Side-chain swaps in a minibinder against an ABC transporter substrate-binding protein

The target was an ABC transporter substrate-binding protein from the Terrabacteria group.

Target sequence: MGVAVVLLGAVACSASKAPRSGPGGTSSTGTVSKLAVVVTINAWGSIASQLGGDRVQANSIITNPDTDPHSYEPSAADARKVADAKVVVENGIGYDVWAEKMLASDPNPQHIVINVGDTVGVAGGGNPHQWYSPDSLTKVANAITAAYKKADPNDSGYFDQQNQQFLNQGLSNYHSLIASIKAKYAGTSVGASESIFSPLSDSLGLNLITPPEFLRAISEGTDPSPADKATIDQQIATKAIKVYVLNSQNSNPDVQAQVDAAKKQGIPVTTVTETLSPANALFQDWQSTQLSGLADALHAATGK

Starting binder sequence: MARRRRLMTPAQYRKYIAKLIRMIRSIARILRELADEGDGYDSPEGKMLRRRLRYFLRRLIRAIEDLA

Predicted complex (target, then binder):
Amino acid sequence: MGVAVVLLGAVACSASKAPRSGPGGTSSTGTVSKLAVVVTINAWGSIASQLGGDRVQANSIITNPDTDPHSYEPSAADARKVADAKVVVENGIGYDVWAEKMLASDPNPQHIVINVGDTVGVAGGGNPHQWYSPDSLTKVANAITAAYKKADPNDSGYFDQQNQQFLNQGLSNYHSLIASIKAKYAGTSVGASESIFSPLSDSLGLNLITPPEFLRAISEGTDPSPADKATIDQQIATKAIKVYVLNSQNSNPDVQAQVDAAKKQGIPVTTVTETLSPANALFQDWQSTQLSGLADALHAATGK
Amino acid sequence: MARRRRLMTPAQYRKYIAKLIRMIRSIARILRELADEGDGYDSPEGKMLRRRLRYFLRRLIRAIEDLA
Repeated sequence: MGVAVVLLGAVACSASKAPRSGPGGTSSTGTVSKLAVVVTINAWGSIASQLGGDRVQANSIITNPDTDPHSYEPSAADARKVADAKVVVENGIGYDVWAEKMLASDPNPQHIVINVGDTVGVAGGGNPHQWYSPDSLTKVANAITAAYKKADPNDSGYFDQQNQQFLNQGLSNYHSLIASIKAKYAGTSVGASESIFSPLSDSLGLNLITPPEFLRAISEGTDPSPADKATIDQQIATKAIKVYVLNSQNSNPDVQAQVDAAKKQGIPVTTVTETLSPANALFQDWQSTQLSGLADALHAATGK
Repeated sequence: MARRRRLMTPAQYRKYIAKLIRMIRSIARILRELADEGDGYDSPEGKMLRRRLRYFLRRLIRAIEDLA
């Protein structure tokens, strides 16, 4: 049984009354008020949390790997989290339209809203998977830091320090893996199940030859053309692609057939995910694990 | 052959079907809201959502048949 302990003897100075430690188990954390931040997806949520350090409480709305952000239906609890937040990070680019509608239906002029698409200059119709773009990470990280400094100017120096630590130290191994893959494997032809891989493929200098309309159709949930499927079948049958990159969180029978055909041909299959895996991973550790798997697949396919 | 072989395991089909149902329900709710807004159902967003709904419905029917 927690017993509140009153420590206010003769508090003549600083009248800041430290409340007695709360009873039981979880002593109150009420001495430090954290900036409330809500993020629509946990990829950006991990970055937002790292940039905020101990001055920010960042909560991601979509954390479950089985949830498709494009068709997510927010709960009343989600709406309350957004309403209570000072900073809201949404992806935009048509990815989380539910978040735009939620913000519009309960306007709060005290919100600082970051739209990733606006930040990186990608409009609707573009590729929404910007967390797979190394260049977009820097732009978004800087926008989040600016929002934190606006919301809590007294901690501006702290947020600048967190920003430099994330970009320079947190992403160090991630950038080294990208540079290594680019140096060794640039120009290598690869295939993928959907457009989530495209921004990373571009940064690695890989030659993603899956038809772009197929990549978009799978990402958007529309029918790919029979001609594009035939093209992909030919690329696998002739081993024109050296590696196949699967979004393991988003498969369907057509994609599974391609995975099976690639394996039968001896084409290595490696994976990426839509959301953090595991859900509590740091962004850079998640990405580096995937990059290492891709490097292993490229090595297996090319001998380099 | 009159019947295709399954491309996934029964467990994979059940997970896929559950995902399709969630997407269909969400799209239907959004389309209902757009229909209540006058021109929203026929807007570019409404037309896109109707195409996605048709796609997922076809996929659901096929997946149910393949699991059976």

Every structure described here was modeled, and every binding outcome was predicted from those models rather than measured.

The first design put glutamate in place of Lys19, which reached from the binder's first helix to hydrogen bond with target Asn250. The substitution reduced predicted affinity and was dropped. The variant could not be placed reliably on the target, so its contacts were unknown. Losing the lysine's bond may have mattered, and a negative charge probably suited nearby target Asp66 and Asp68 poorly.

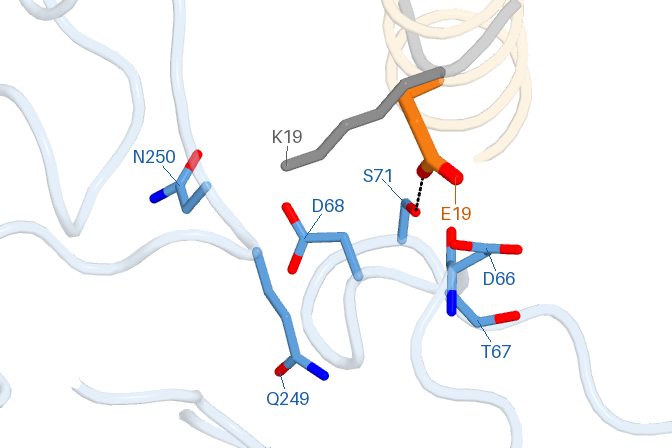
Glutamate in place of Lys19 near target Asp66, Asp68 and Asn250, with the old side chain gray, the new one orange and target residues blue. These views use one predicted model apiece and draw its polar contacts as dashes; the text follows the consensus of the predictions, so the two can differ.

The next design had histidine in place of Leu7, a binder loop residue resting against target Pro253 and Ala257. When this swap entered the parent, the best design so far, predicted binding held steady. His7 lay against target Gln256, Ala257 and Asp260 and hydrogen bonded to Asp260, while binder Tyr13 picked up target Pro253. The polar contact may only have made up for the leucine's nonpolar packing. The parent was unchanged.

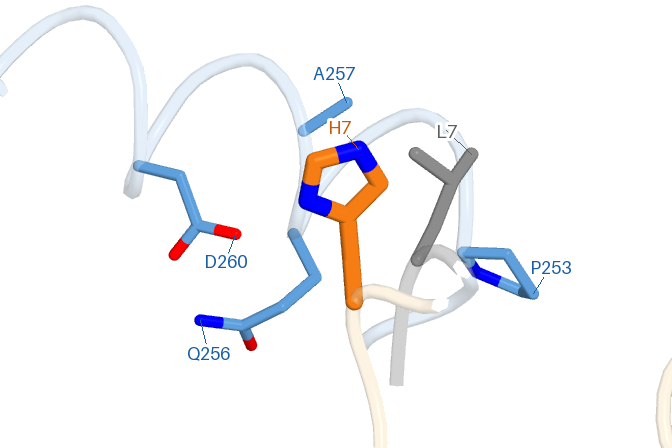
Histidine in place of Leu7, with target Pro253, Gln256, Ala257 and Asp260.

Proline was then tried in place of binder Lys19, the hydrogen bond partner of target Asn250. It weakened predicted binding and was discarded. No dependable complex emerged. Proline cannot donate the lysine's hydrogen bond and tends to disrupt a helix, and either could have contributed.

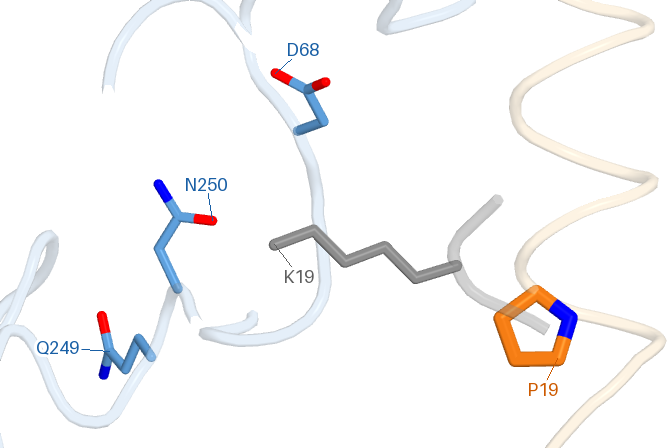
Proline in place of Lys19, with target Asp68, Gln249 and Asn250.

Another design put isoleucine in place of binder Leu7, beside target Pro253 and Ala257. Neither parent nor variant was predicted to be the better binder. Ile7 kept those contacts and also reached target Gln256, apparently doing much the same job with a side chain of equal size. Leucine stayed.

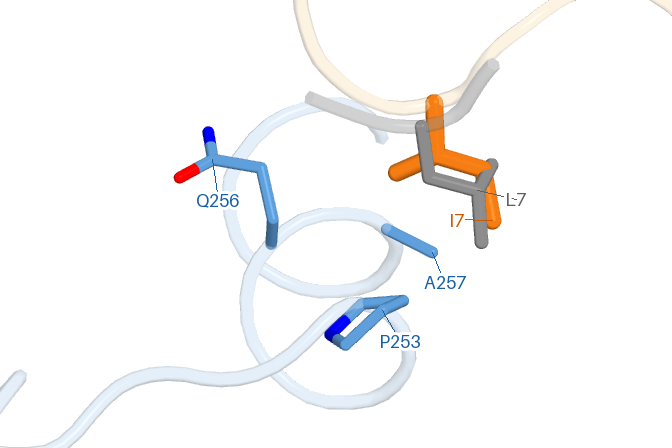
Isoleucine in place of Leu7, with target Pro253, Gln256 and Ala257.

The following design combined histidine in place of Leu7 with isoleucine in place of Met23. The leucine had touched target Pro253 and Ala257, and the methionine, on the binder's first helix, target Asp68 and Ser71. The pair enhanced predicted affinity and became the parent. His7 again met target Gln256 and Ala257 and bonded to Asp260, and binder Tyr13 again reached target Pro253. Ile23 retained only the contact with target Asp68. Since histidine alone had been neutral, the gain probably required Ile23, by itself or together with His7, although its contacts did not explain why.

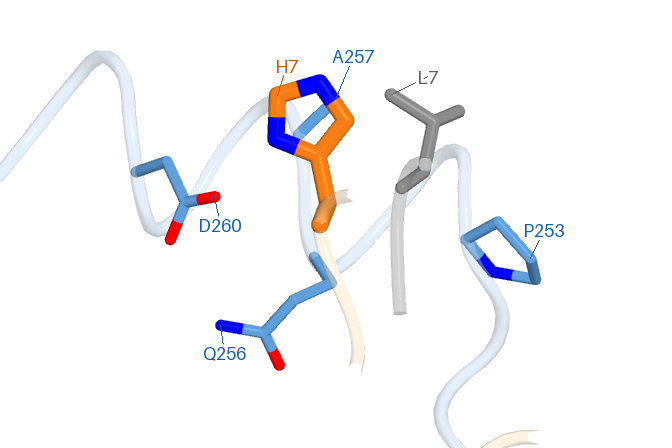
Histidine in place of Leu7 in the paired design, with target Pro253, Gln256, Ala257 and Asp260.

Next came valine in place of binder Ile23, which touched target Asp68, together with asparagine in place of Tyr55, which lay from the binder's second helix across target Gly221, Thr222 and Asp223. With these swaps in the parent, predicted binding declined sharply, and neither was kept. The model gave no trustworthy arrangement of the chains. Asparagine could hardly cover that target loop as an aromatic ring had, but the smaller valine may also have cost packing, and the effects could not be separated.

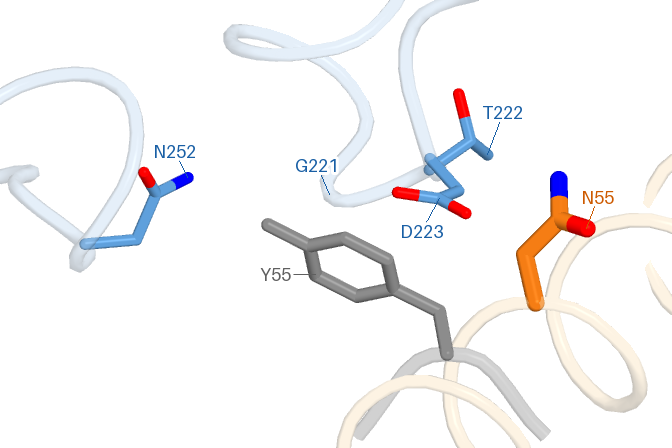
Asparagine in place of Tyr55, with target Gly221, Thr222, Asp223 and Asn252.

Back in the binder's loop, phenylalanine went in place of Met8, which leaned on target Pro253 and Gln256. The swap improved predicted binding and was carried forward. Phe8 preserved those contacts and added target Asn252. A flat, rigid ring often sits well against proline, and it probably covered the start of this target helix better than flexible methionine did.

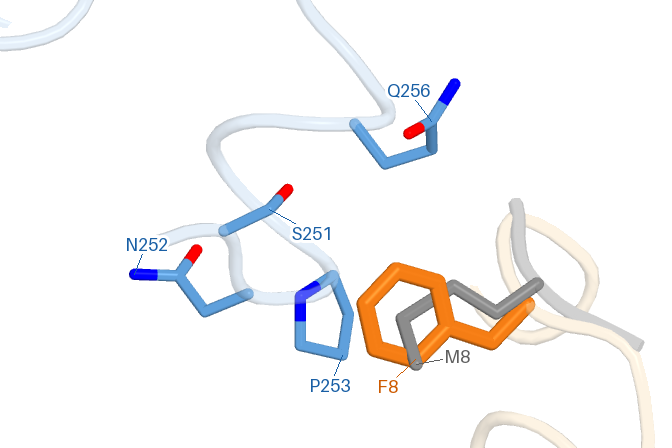
Phenylalanine in place of Met8, with target Asn252, Pro253 and Gln256.

On the binder's second helix, phenylalanine was tried in place of Met48, which only grazed target Glu220 and Thr222. Of the two designs, the variant was predicted to bind better, and it became the parent. Phe48 settled against target His70 and Glu220, suggesting that the ring filled space the methionine had left open. Elsewhere, binder Arg5 came close to target Lys264, a potentially repulsive pairing that did not cancel the gain.

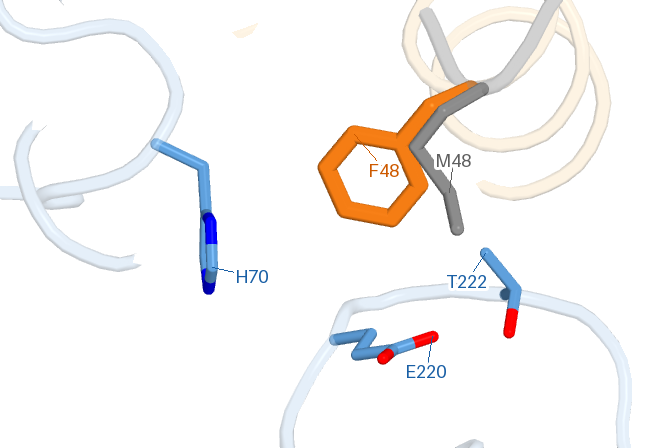
Phenylalanine in place of Met48, with target His70, Glu220 and Thr222.

The next design had tyrosine in place of binder Phe48, the ring now lying against target His70 and Glu220. This substitution reduced predicted affinity, so phenylalanine stayed. Tyr48 lost the histidine contact and merely brushed the glutamate. The added hydroxyl may have lacked room or a bonding partner, displacing the ring.

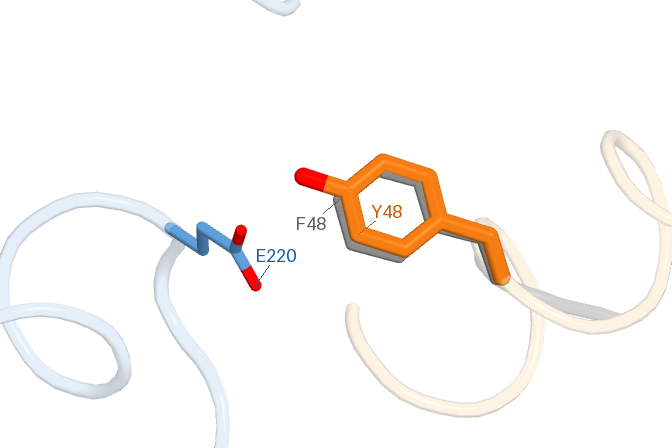
Tyrosine in place of Phe48 near target Glu220, with the old binder overlaid on the new pose.

Methionine then went in place of Arg52 on the binder's second helix. The arginine formed a salt bridge with target Asp68, rested on His70 and hydrogen bonded to the backbone of Glu220. When the swap was introduced, predicted binding fell steeply, and it was rejected. The variant had no reliable placement. Methionine offers a long side chain without the charge or hydrogen bond donors, so it presumably could not link those separate stretches of the target.

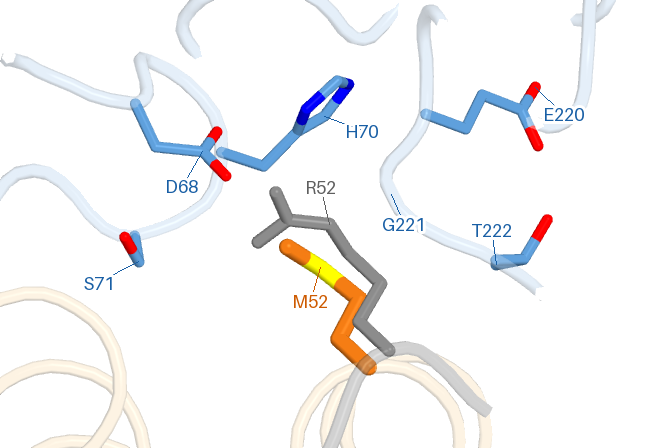
Methionine in place of Arg52, with target Asp68, His70 and Glu220.

On the same binder helix, phenylalanine was put in place of Glu45, the salt bridge partner of target Lys101. It had no appreciable effect on predicted binding and was not adopted. Phe45 lay against target Val97, while binder Glu37 took up a salt bridge with target Lys101. The new packing and the replacement charge pair may have offset the loss.

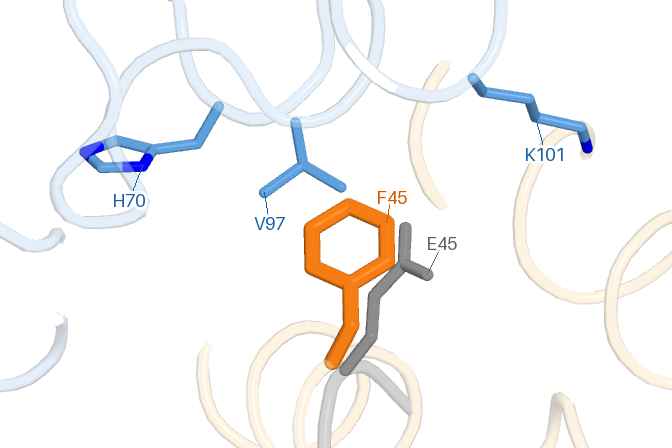
Phenylalanine in place of Glu45, with target His70, Val97 and Lys101.

A further design paired phenylalanine in place of binder Tyr13, which touched target Pro253 from the first helix, with tryptophan in place of binder Glu45, which bridged to target Lys101. The parent was the better predicted binder by a wide margin and was retained. The variant's contacts could not be read with confidence. Tryptophan may have been too bulky where phenylalanine had fitted, or the tyrosine's hydroxyl may have mattered, but neither swap was tested alone.

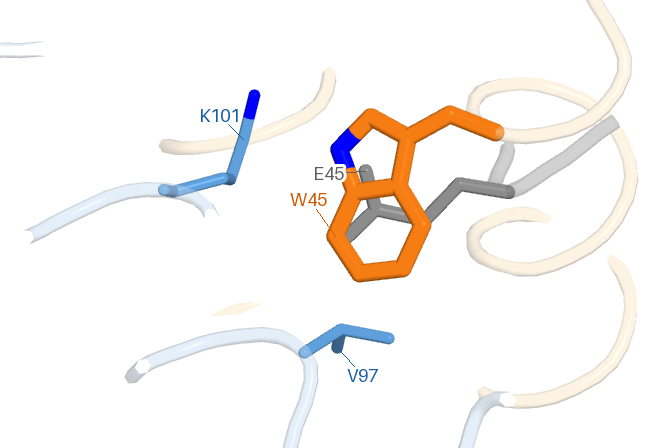
Tryptophan in place of Glu45, with target Val97 and Lys101.

Threonine was tried in place of binder Lys19, which in this parent hydrogen bonded to the backbone of target Gln249. The substitution lowered predicted affinity and was dropped. Thr19 made no consistent contact with the target. Taken with glutamate and proline, this suggested that the position depended on lysine's long reach and positively charged, hydrogen-donating tip.

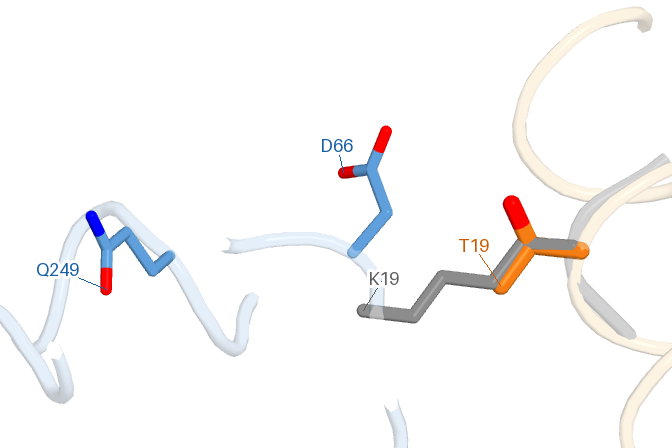
Threonine in place of Lys19, with target Asp66 and Gln249.

A turn earlier on that binder helix, phenylalanine went in place of Tyr16, which sat against target Asn252 and Pro253. With this swap, predicted binding held steady, and the parent stood. Phe16 made the same contacts, implying that the ring mattered more than the hydroxyl. Binder Arg5 no longer sat close to target Lys264, with no evident benefit.

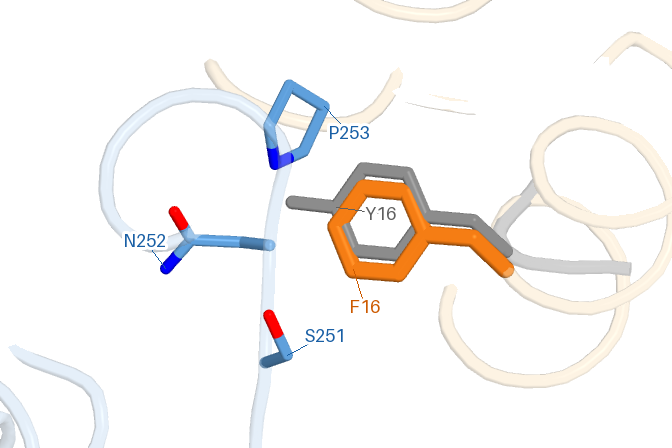
Phenylalanine in place of Tyr16, with target Ser251, Asn252 and Pro253.

Glutamine was put in place of Arg58, which formed a salt bridge from the binder's second helix to target Asp223. The swap left predicted binding essentially unchanged and was not kept. Gln58 scarcely reached the aspartate. Binder Arg59 also paired with target Asp223 in the parent, which may have made Arg58 dispensable.

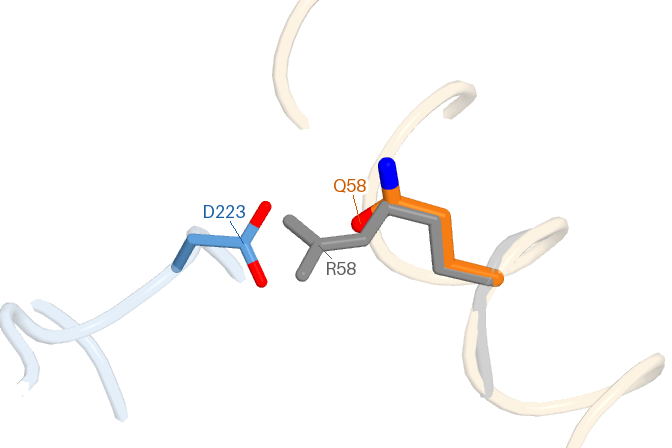
Glutamine in place of Arg58, with target Asp223.

The best design overall carried histidine in place of Leu7, phenylalanine in place of Met8, isoleucine in place of Met23 and phenylalanine in place of Met48. It was predicted to bind far better than the starting design, and its interface was modeled with confidence.

Final binder sequence: MARRRRHFTPAQYRKYIAKLIRIIRSIARILRELADEGDGYDSPEGKFLRRRLRYFLRRLIRAIEDLA

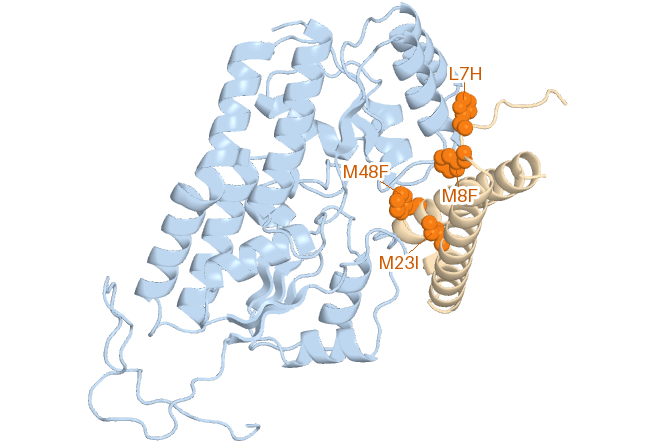
The whole final complex, with the target pale blue, the binder pale orange and the side chains that differ from the start as orange spheres.

The predictions favored phenylalanine at binder position 8, against target Asn252, Pro253 and Gln256, and at position 48, against target His70 and Glu220. They also favored long, positive side chains at binder positions 19 and 52: lysine to reach target Gln249 or Asn250, and arginine to connect target Asp68, His70 and Glu220. Binder His7 and Ile23 were favored as a pair, and Tyr55 over the target's Gly221 loop looked worth preserving, though it was only changed alongside another residue. There was more latitude at binder position 16, where either ring served, at 45, which accepted phenylalanine, and at 58, which accepted glutamine. The predictions argued against glutamate, proline or threonine at binder position 19, tyrosine at 48 and especially methionine at 52, and strongly against combining Val23 with Asn55 or Phe13 with Trp45 in the binder.